# Mutating a helical minibinder against a Pseudomonas STAS domain protein

The target was a STAS domain-containing protein from Pseudomonas, possibly just one domain of it: MAALYLVGVQVTLPPSILTEEFPVKLSAFNELTREIRGAGIEIKHLVFLDNKIFIDQSSVELFTRRFGHELRRMRSSSRGRFTCHTATVRGVDVAWYSLVKEQDHE

The starting design was a 68-residue minibinder with three helices: SEQELFESLMRQAKSIMNRLIKKGASKKHAKRTLALLADNISYVFSKSPKKLKAVEDMVAEFIAKINQ

The two are predicted to dock like this:
């Protein structure tokens, strides 16, 4: 066997539904959704192909209490009258919207 | 009704499995994907049938991706 097995730097790409990685990611996604629902947190949207779970704003305090110790890459961005908050849990982005109150920043 | 939605989602999950096989996925891959979708649908139906809408959205996302 003359072929060399190459292990290169993997570029981050959307998962293909045909690869072995897809069901592995779906399994992890499902496990997280079960824990979120089991904690009483309301899921608004499941967007697996964007690696996102949108939860209801009313559940954010419970989400933070139950998952706060493992939240990663917390970020937010403003979109008109709303801020989209995102935190990563076990490689999945969990997001919610909040209403932006008028603020004196300038 | 939630029962009708549940049955429809289970049929759609089976359709996803069949389409994956037609697109070249192994039977093992396709069956694992069906099992994972069915587990999600069944869990939500057993716990909160009125919240099947979020799972419906995910199933529709998969169908749209497969049809590309």
């Amino acid at each position: 066997m003359a072929a060399l097995y190459l292990v290169g730097v993997q570029v981050t790409l959307p998962p293909s539904i045909l690869t072995e990685e897809f069901p592995v990611k779906l399994s992890a996604f499902n496990e997280l959704t079960r824990e979120i629902r089991g904690a009483g947190i309301e899921i608004k949207h499941l967007v697996f192909l964007d690696n996102k779970i949108f939860i209801d704003q009313s559940s954010v305090e419970l989400f933070t209490r139950r998952f706060g110790h493992e939240l990663r890459r917390m970020r937010s961005s403003s979109r008109g009258r709303f801020t989209c908050h995102t935190a990563t849990v076990r490689g999945v982005d969990v997001a919610w919207y909040s209403l932006v109150k008028e603020q004196d920043h300038e | 009704s939630e029962q009708e939605l549940f049955e429809s989602l289970m049929r759609q999950a089976k359709s996803i499995m069949n389409r994956l096989i037609k697109k070249g996925a192994s039977k093992k891959h396709a069956k694992r994907t069906l099992a994972l979708l069915a587990d999600n649908i069944s869990y939500v139906f057993s716990k909160s049938p009125k919240k099947l809408k979020a799972v419906e959205d995910m199933v529709a996302e998969f169908i749209a991706k497969i049809n590309q």

The site on the target had three parts: a loop running from Ile17 to Thr19, a helix and a strand. The helix presented hydrophobic Phe22, Pro23 and Leu26 at one end, Asn30 in the middle, and Arg34 and Arg37 at the other end. The strand, from Lys44 to Val47, led into Phe48 and Leu49. At the start, binder helix 2 lay along the target helix, while helix 3 covered the stretch from Leu46 to Leu49. All structures and changes in binding described here were computed, not measured at the bench.

## Variant 1: p.His29Trp

The mutation p.His29Trp, in binder helix 2, was predicted to diminish binding relative to the starting design, the first baseline. His29 had hydrogen-bonded to the backbone of target Ile17 and Leu18 while resting against Leu18, Thr19 and Pro23. The tryptophan variant could not be placed reliably, so it is only an inference that the larger ring fitted poorly beside the loop.

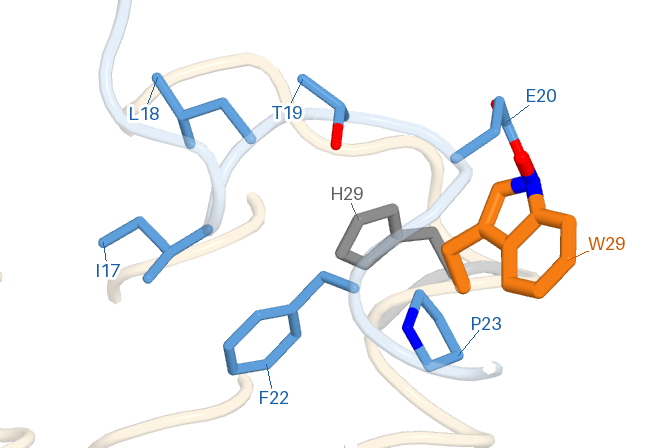
The p.His29Trp site, with the old side chain in gray, the new one in orange, and target residues including Ile17, Leu18, Thr19 and Pro23 in blue. Only one of the repeated predictions is pictured each time, with dashes for its possible hydrogen bonds; the discussion ignores those that don't recur across predictions.

## Variant 2: p.Glu61Phe

In helix 3, p.Glu61Phe was predicted to be severely damaging. Glu61 had lain against target Val47 and Leu49 and formed hydrogen bonds to the backbone of Phe48 and Leu49. Phenylalanine cannot make those bonds, a plausible cause, although no trustworthy pose emerged to confirm it.

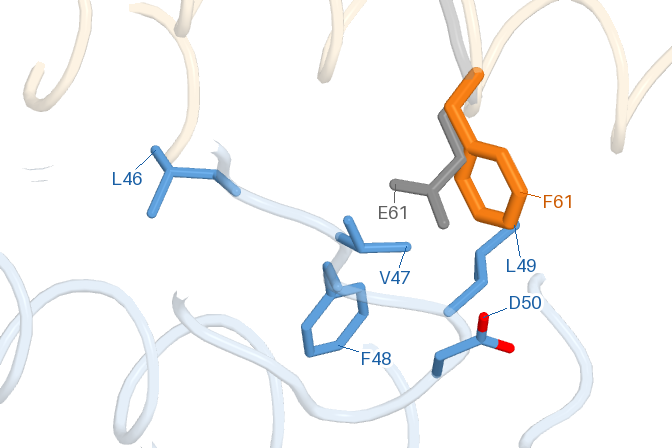
The p.Glu61Phe variant laid onto the earlier design's pose, beside target Leu46 to Asp50.

## Variant 3: p.Thr33Ile

The helix 2 mutation p.Thr33Ile was predicted to boost binding greatly, and it became the baseline. Thr33 had only grazed target Phe22, Pro23 and Leu26, whereas isoleucine packed against Phe22. Isoleucine keeps threonine's branched shape but trades the hydroxyl for more hydrocarbon, which probably suited this nonpolar patch. Further along, binder Asp39 exchanged its salt bridge with target Arg34 for a backbone hydrogen bond.

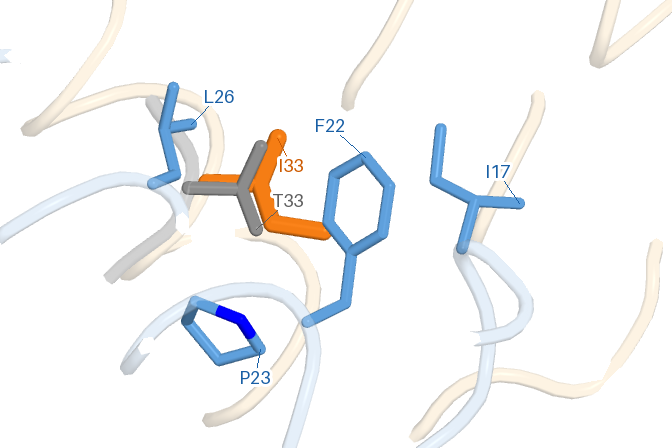
The p.Thr33Ile site with target Ile17, Phe22, Pro23 and Leu26.

## Variant 4: p.Glu61Phe with Ile33 in place

Repeated on the new baseline, p.Glu61Phe was again far inferior by the score. The glutamate had still been bonded to the backbone of target Phe48 and Leu49, and its replacement again left the binder's placement uncertain. Better packing at position 33 evidently did not compensate.

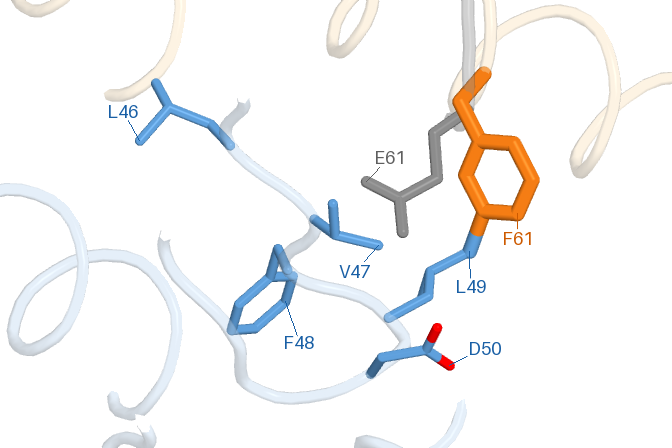
The p.Glu61Phe site with target Leu46, Val47, Phe48, Leu49 and Asp50.

## Variant 5: p.His29Arg

With p.His29Arg, binding was predicted to diminish sharply. In this baseline, His29 hydrogen-bonded to the backbone of target Ile17 and touched Leu18, Thr19 and Pro23. Arginine can also donate hydrogen bonds, but its long, flexible chain may not reproduce the geometry of a compact ring. There was no dependable pose in which to check this.

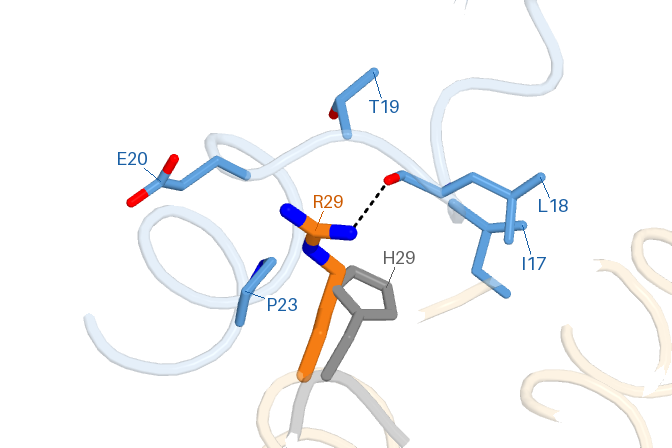
The p.His29Arg site with target Ile17 to Glu20 and Pro23.

## Variant 6: p.Lys65Trp

Near the end of helix 3, p.Lys65Trp was inferior to the baseline by the score. Lysine had contacted only target Leu49; tryptophan kept that contact and also reached Leu13, Pro14 and Ile17. The contacts did not explain the decline, a reminder that covering more surface need not improve a design.

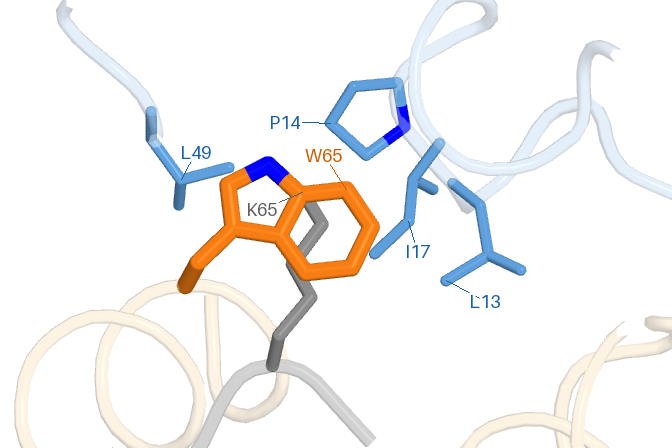
The p.Lys65Trp site with target Leu13, Pro14, Ile17 and Leu49.

## Variant 7: p.Ala54Glu

Also in helix 3, p.Ala54Glu was predicted to be damaging. Alanine had sat against target Leu46, and glutamate instead formed a salt bridge with target Arg37. Binder Arg32 gained another with target Glu20, but the backbone hydrogen bonds linking binder Asp39 to target Arg34 and binder Glu61 to target Leu49 disappeared. Charged groups are costly to take out of water, and the new pairs may not have repaid the lost packing and bonds.

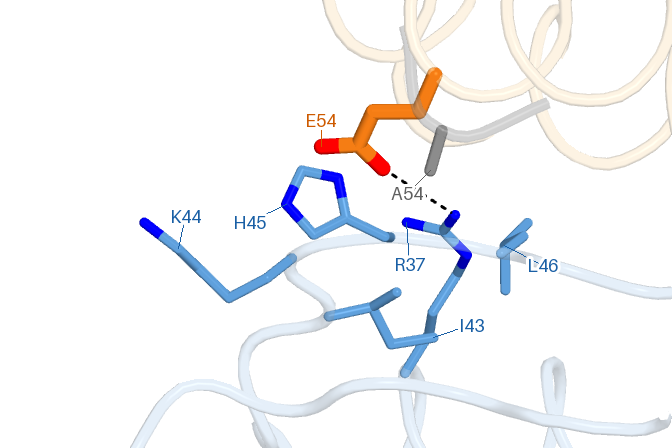
The p.Ala54Glu site with target Arg37 and Ile43 to Leu46.

## Variant 8: p.His29Leu

The p.His29Leu variant was far inferior by the score. Leucine retained the packing against target Leu18, Thr19 and Pro23 and added Glu20, but could not hydrogen-bond to the Ile17 backbone. Elsewhere, binder Leu37 met target Leu26, binder Ile66 left target Ile17, and binder Asp39 lost its bond to target Arg34. Binder Glu61 also came near the like-charged target Asp50, so several changes may have contributed.

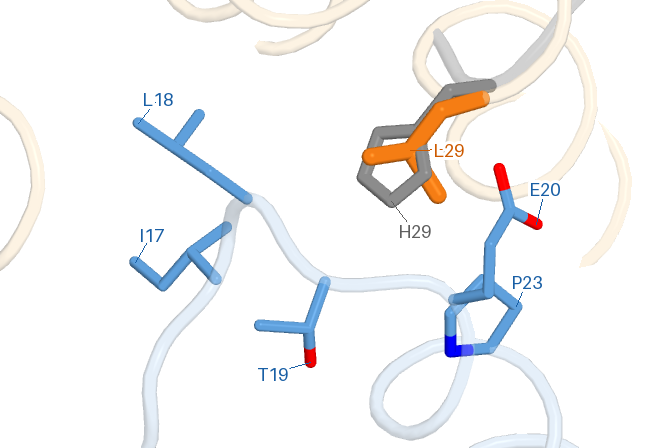
The p.His29Leu site with target Ile17, Leu18, Thr19, Glu20 and Pro23.

## Variant 9: p.His29Ile

At the same position, p.His29Ile was predicted to be strongly damaging. Isoleucine touched target Thr19, Glu20 and Pro23 but gave up Leu18 and the bond to Ile17, and binder Ile66 again lost target Ile17. Since aromatic, charged and aliphatic replacements had all fared worse, histidine probably offered a particular combination of modest size and well-placed hydrogen bonding.

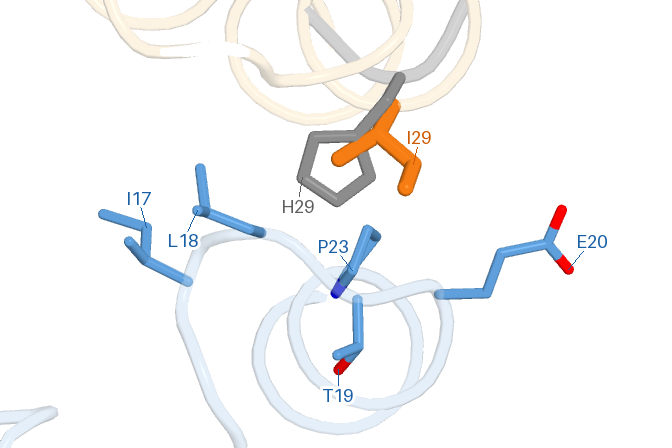
The p.His29Ile site beside target Ile17 to Glu20 and Pro23.

## Variant 10: p.Glu61Trp

Back in helix 3, p.Glu61Trp was predicted to diminish binding greatly. Like phenylalanine, tryptophan yielded no reliable complex. Although target Val47, Phe48 and Leu49 are hydrophobic, the results suggested that this spot called for a partner for their backbone, and neither aromatic side chain can accept hydrogen bonds as a carboxylate does.

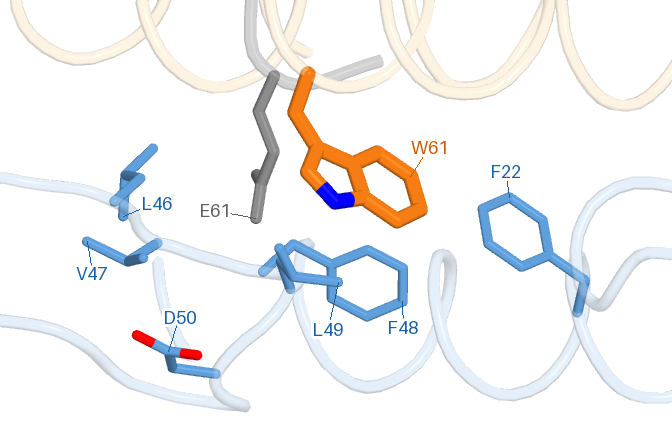
The p.Glu61Trp site with target Phe22 and Leu46 to Asp50.

## Variant 11: p.Phe62Tyr

The neighbouring mutation p.Phe62Tyr was predicted to be highly advantageous, and it joined Ile33 in the baseline. Phe62 had nestled among target Phe22, Leu26 and Phe48, yet Tyr62 made no consistent target contact, and the binder shifted its pose. In helix 1, Leu5 now met target His45, and Leu9 met target Leu46 and Phe48. Binder His29 lost target Thr19, binder Ala54 lost target Leu46, and binder Asp39 lost its bond to target Arg34.

The added hydroxyl may have been unwelcome in that hydrophobic cluster, tipping the binder into another arrangement. The gain seemed to belong to this new pose, since the tyrosine's own contacts could not account for it.

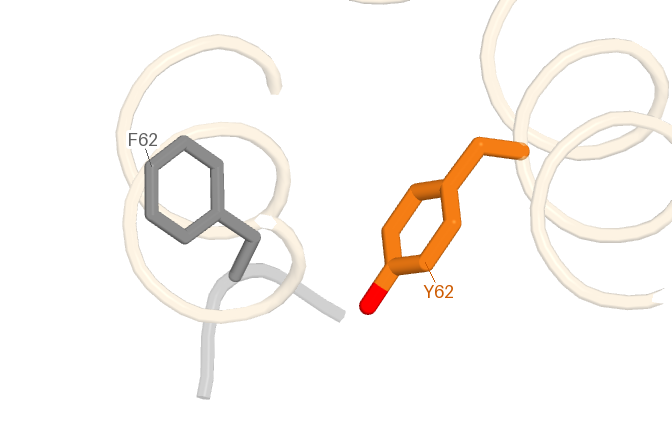
The p.Phe62Tyr site, with the old binder laid onto the new pose and no target residue near enough to be drawn.

## Variant 12: p.Leu5Met

In helix 1, p.Leu5Met was predicted to be tolerated, without a gain, and the baseline stayed. Leucine had packed against target His45, while methionine only brushed Ile43, Lys44 and His45. Close packing there apparently mattered little.

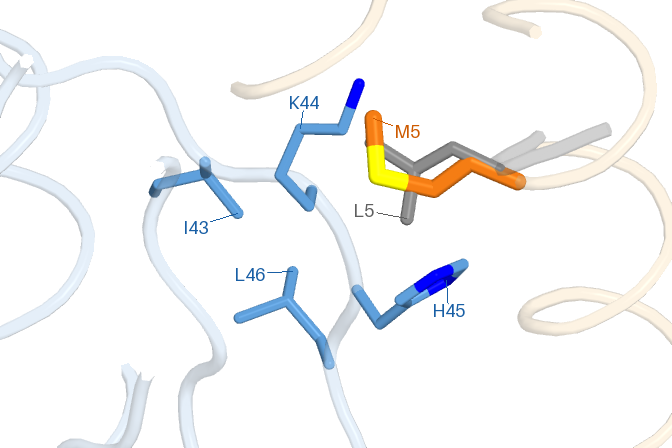
The p.Leu5Met site with target Ile43, Lys44, His45 and Leu46.

## Variant 13: p.Leu9Ile

One turn along, p.Leu9Ile was about equivalent by the score and was not kept. Leucine had reached both target Leu46 and Phe48; isoleucine reached only Leu46. A hydrophobic side chain of similar size seemed sufficient.

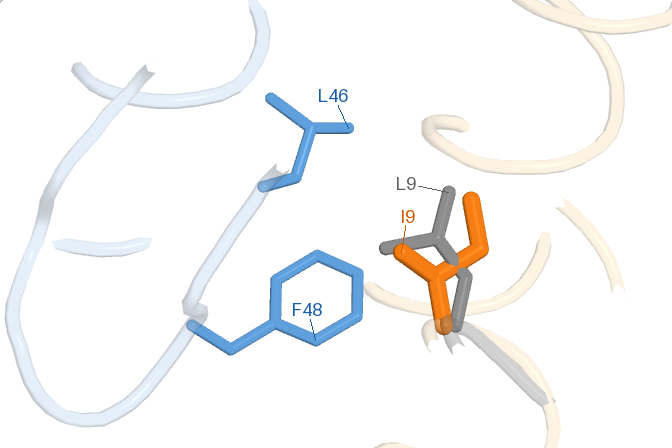
The p.Leu9Ile site with target Leu46 and Phe48.

## Variant 14: p.Val44Pro

Predicted binding hardly changed with p.Val44Pro, which was not carried forward. Proline preserved valine's packing against target Arg37 but not its backbone hydrogen bond, while binder Asp39 regained a salt bridge with target Arg34. These changes may have balanced, and a position late in helix 2 may have softened proline's usual disruption of helices.

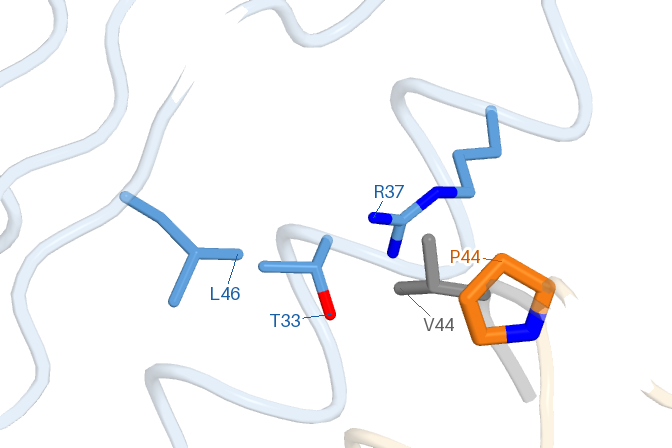
The p.Val44Pro site with target Thr33, Arg37 and Leu46.

## Variant 15: p.Ile16Val

The helix 1 mutation p.Ile16Val was predicted to be neutral, leaving the baseline in place. Isoleucine had spanned target Phe22, Phe48 and Leu49, and the shorter valine retained only Leu49. The contacts did not reveal why withdrawing from the aromatic rings cost so little.

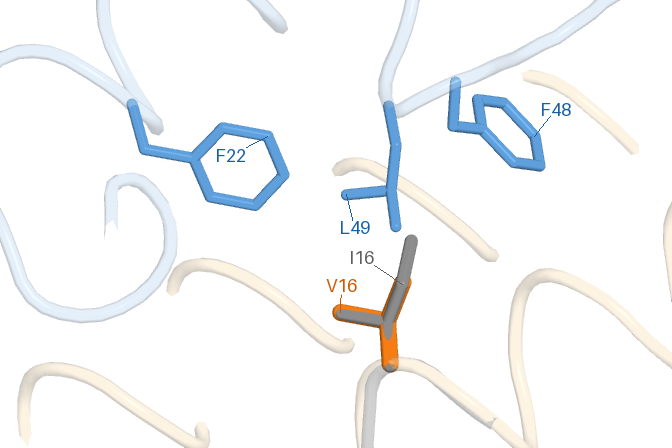
The p.Ile16Val site with target Phe22, Phe48 and Leu49.

## Variant 16: p.Tyr43Asp

In helix 2, p.Tyr43Asp was predicted to be tolerated but did not displace the baseline. Tyrosine had lain against target Arg34 and Arg37. Aspartate lost Arg37 but stayed against Arg34 and formed a salt bridge with it, so charge pairing plausibly stood in for the ring's broader contact.

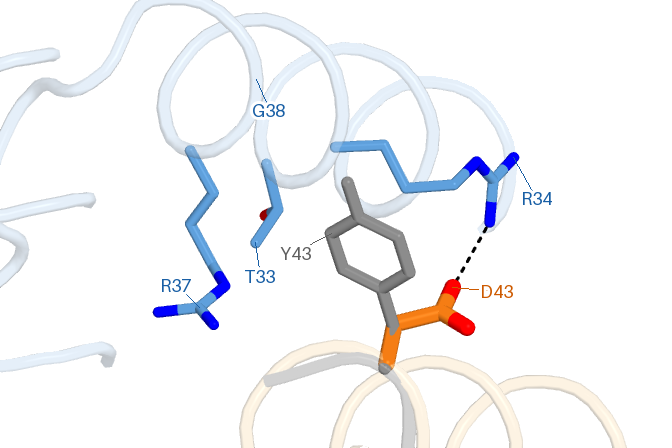
The p.Tyr43Asp site with target Thr33, Arg34, Arg37 and Gly38.

## Variant 17: p.Leu9Asp

Binding was predicted to diminish with p.Leu9Asp. Where leucine had packed against target Leu46 and Phe48, aspartate scarcely reached either. Binder Ile16 also lost target Phe48, although binder Leu5 picked up target Lys44. Set beside the tolerated isoleucine, this suggested that a short, charged group was a poor match for the nonpolar surface.

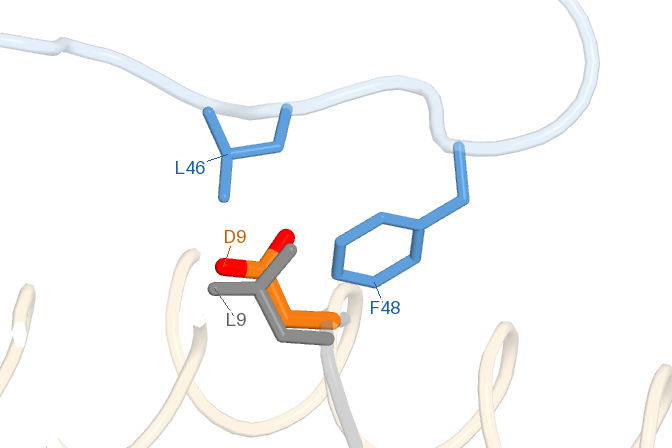
The p.Leu9Asp site with target Leu46 and Phe48.

## The design with p.Thr33Ile and p.Phe62Tyr

The best design overall carried p.Thr33Ile and p.Phe62Tyr: SEQELFESLMRQAKSIMNRLIKKGASKKHAKRILALLADNISYVFSKSPKKLKAVEDMVAEYIAKINQ

It was far superior to the start by the score, and its interface was predicted with confidence. Helices 1 and 2 now made the contacts. Notably, binder Gln12 hydrogen-bonded to the backbone of target Leu46 and Phe48, a role much like that of binder Glu61 in the earlier pose.

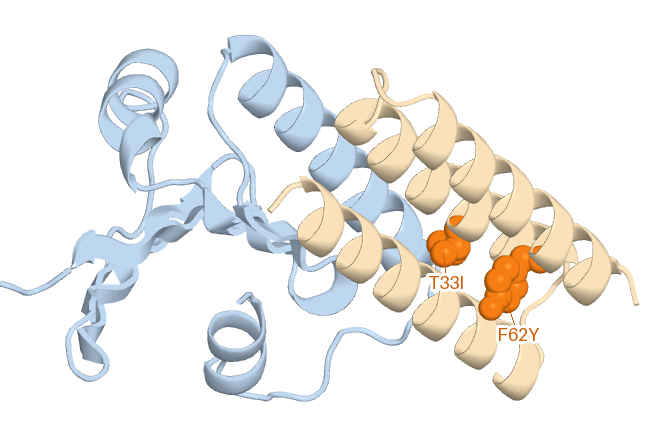
The whole final complex, with the target in pale blue, the binder in pale orange, and the side chains of binder Ile33 and Tyr62 as orange spheres.

## What this target wants from a binder

The predictions favored nonpolar side chains over the target's hydrophobic centre. Binder Ile33, Leu36 and Leu37 covered target Phe22, Pro23 and Leu26, while binder Leu9, Ile16 and Ile41 gathered around target Phe48. Tyrosine was favored over phenylalanine at binder position 62, apparently through its effect on the pose.

Around that centre, they favored well-placed polar groups: binder His29 for the target loop's backbone, and a partner for the backbone near target Phe48, first Glu61 and later Gln12. Binder Asn40 bonded to target Asn30 and Thr33, though neither it nor Gln12 was tested by mutation. Binder positions 5, 16, 43 and 44 each tolerated the one replacement tried.

The predictions argued against replacing binder His29, placing aspartate at position 9 and, in the earlier pose, putting aromatic rings at position 61. In that pose, they also disfavored glutamate at 54 and tryptophan at 65, despite the new salt bridges and wider packing those brought.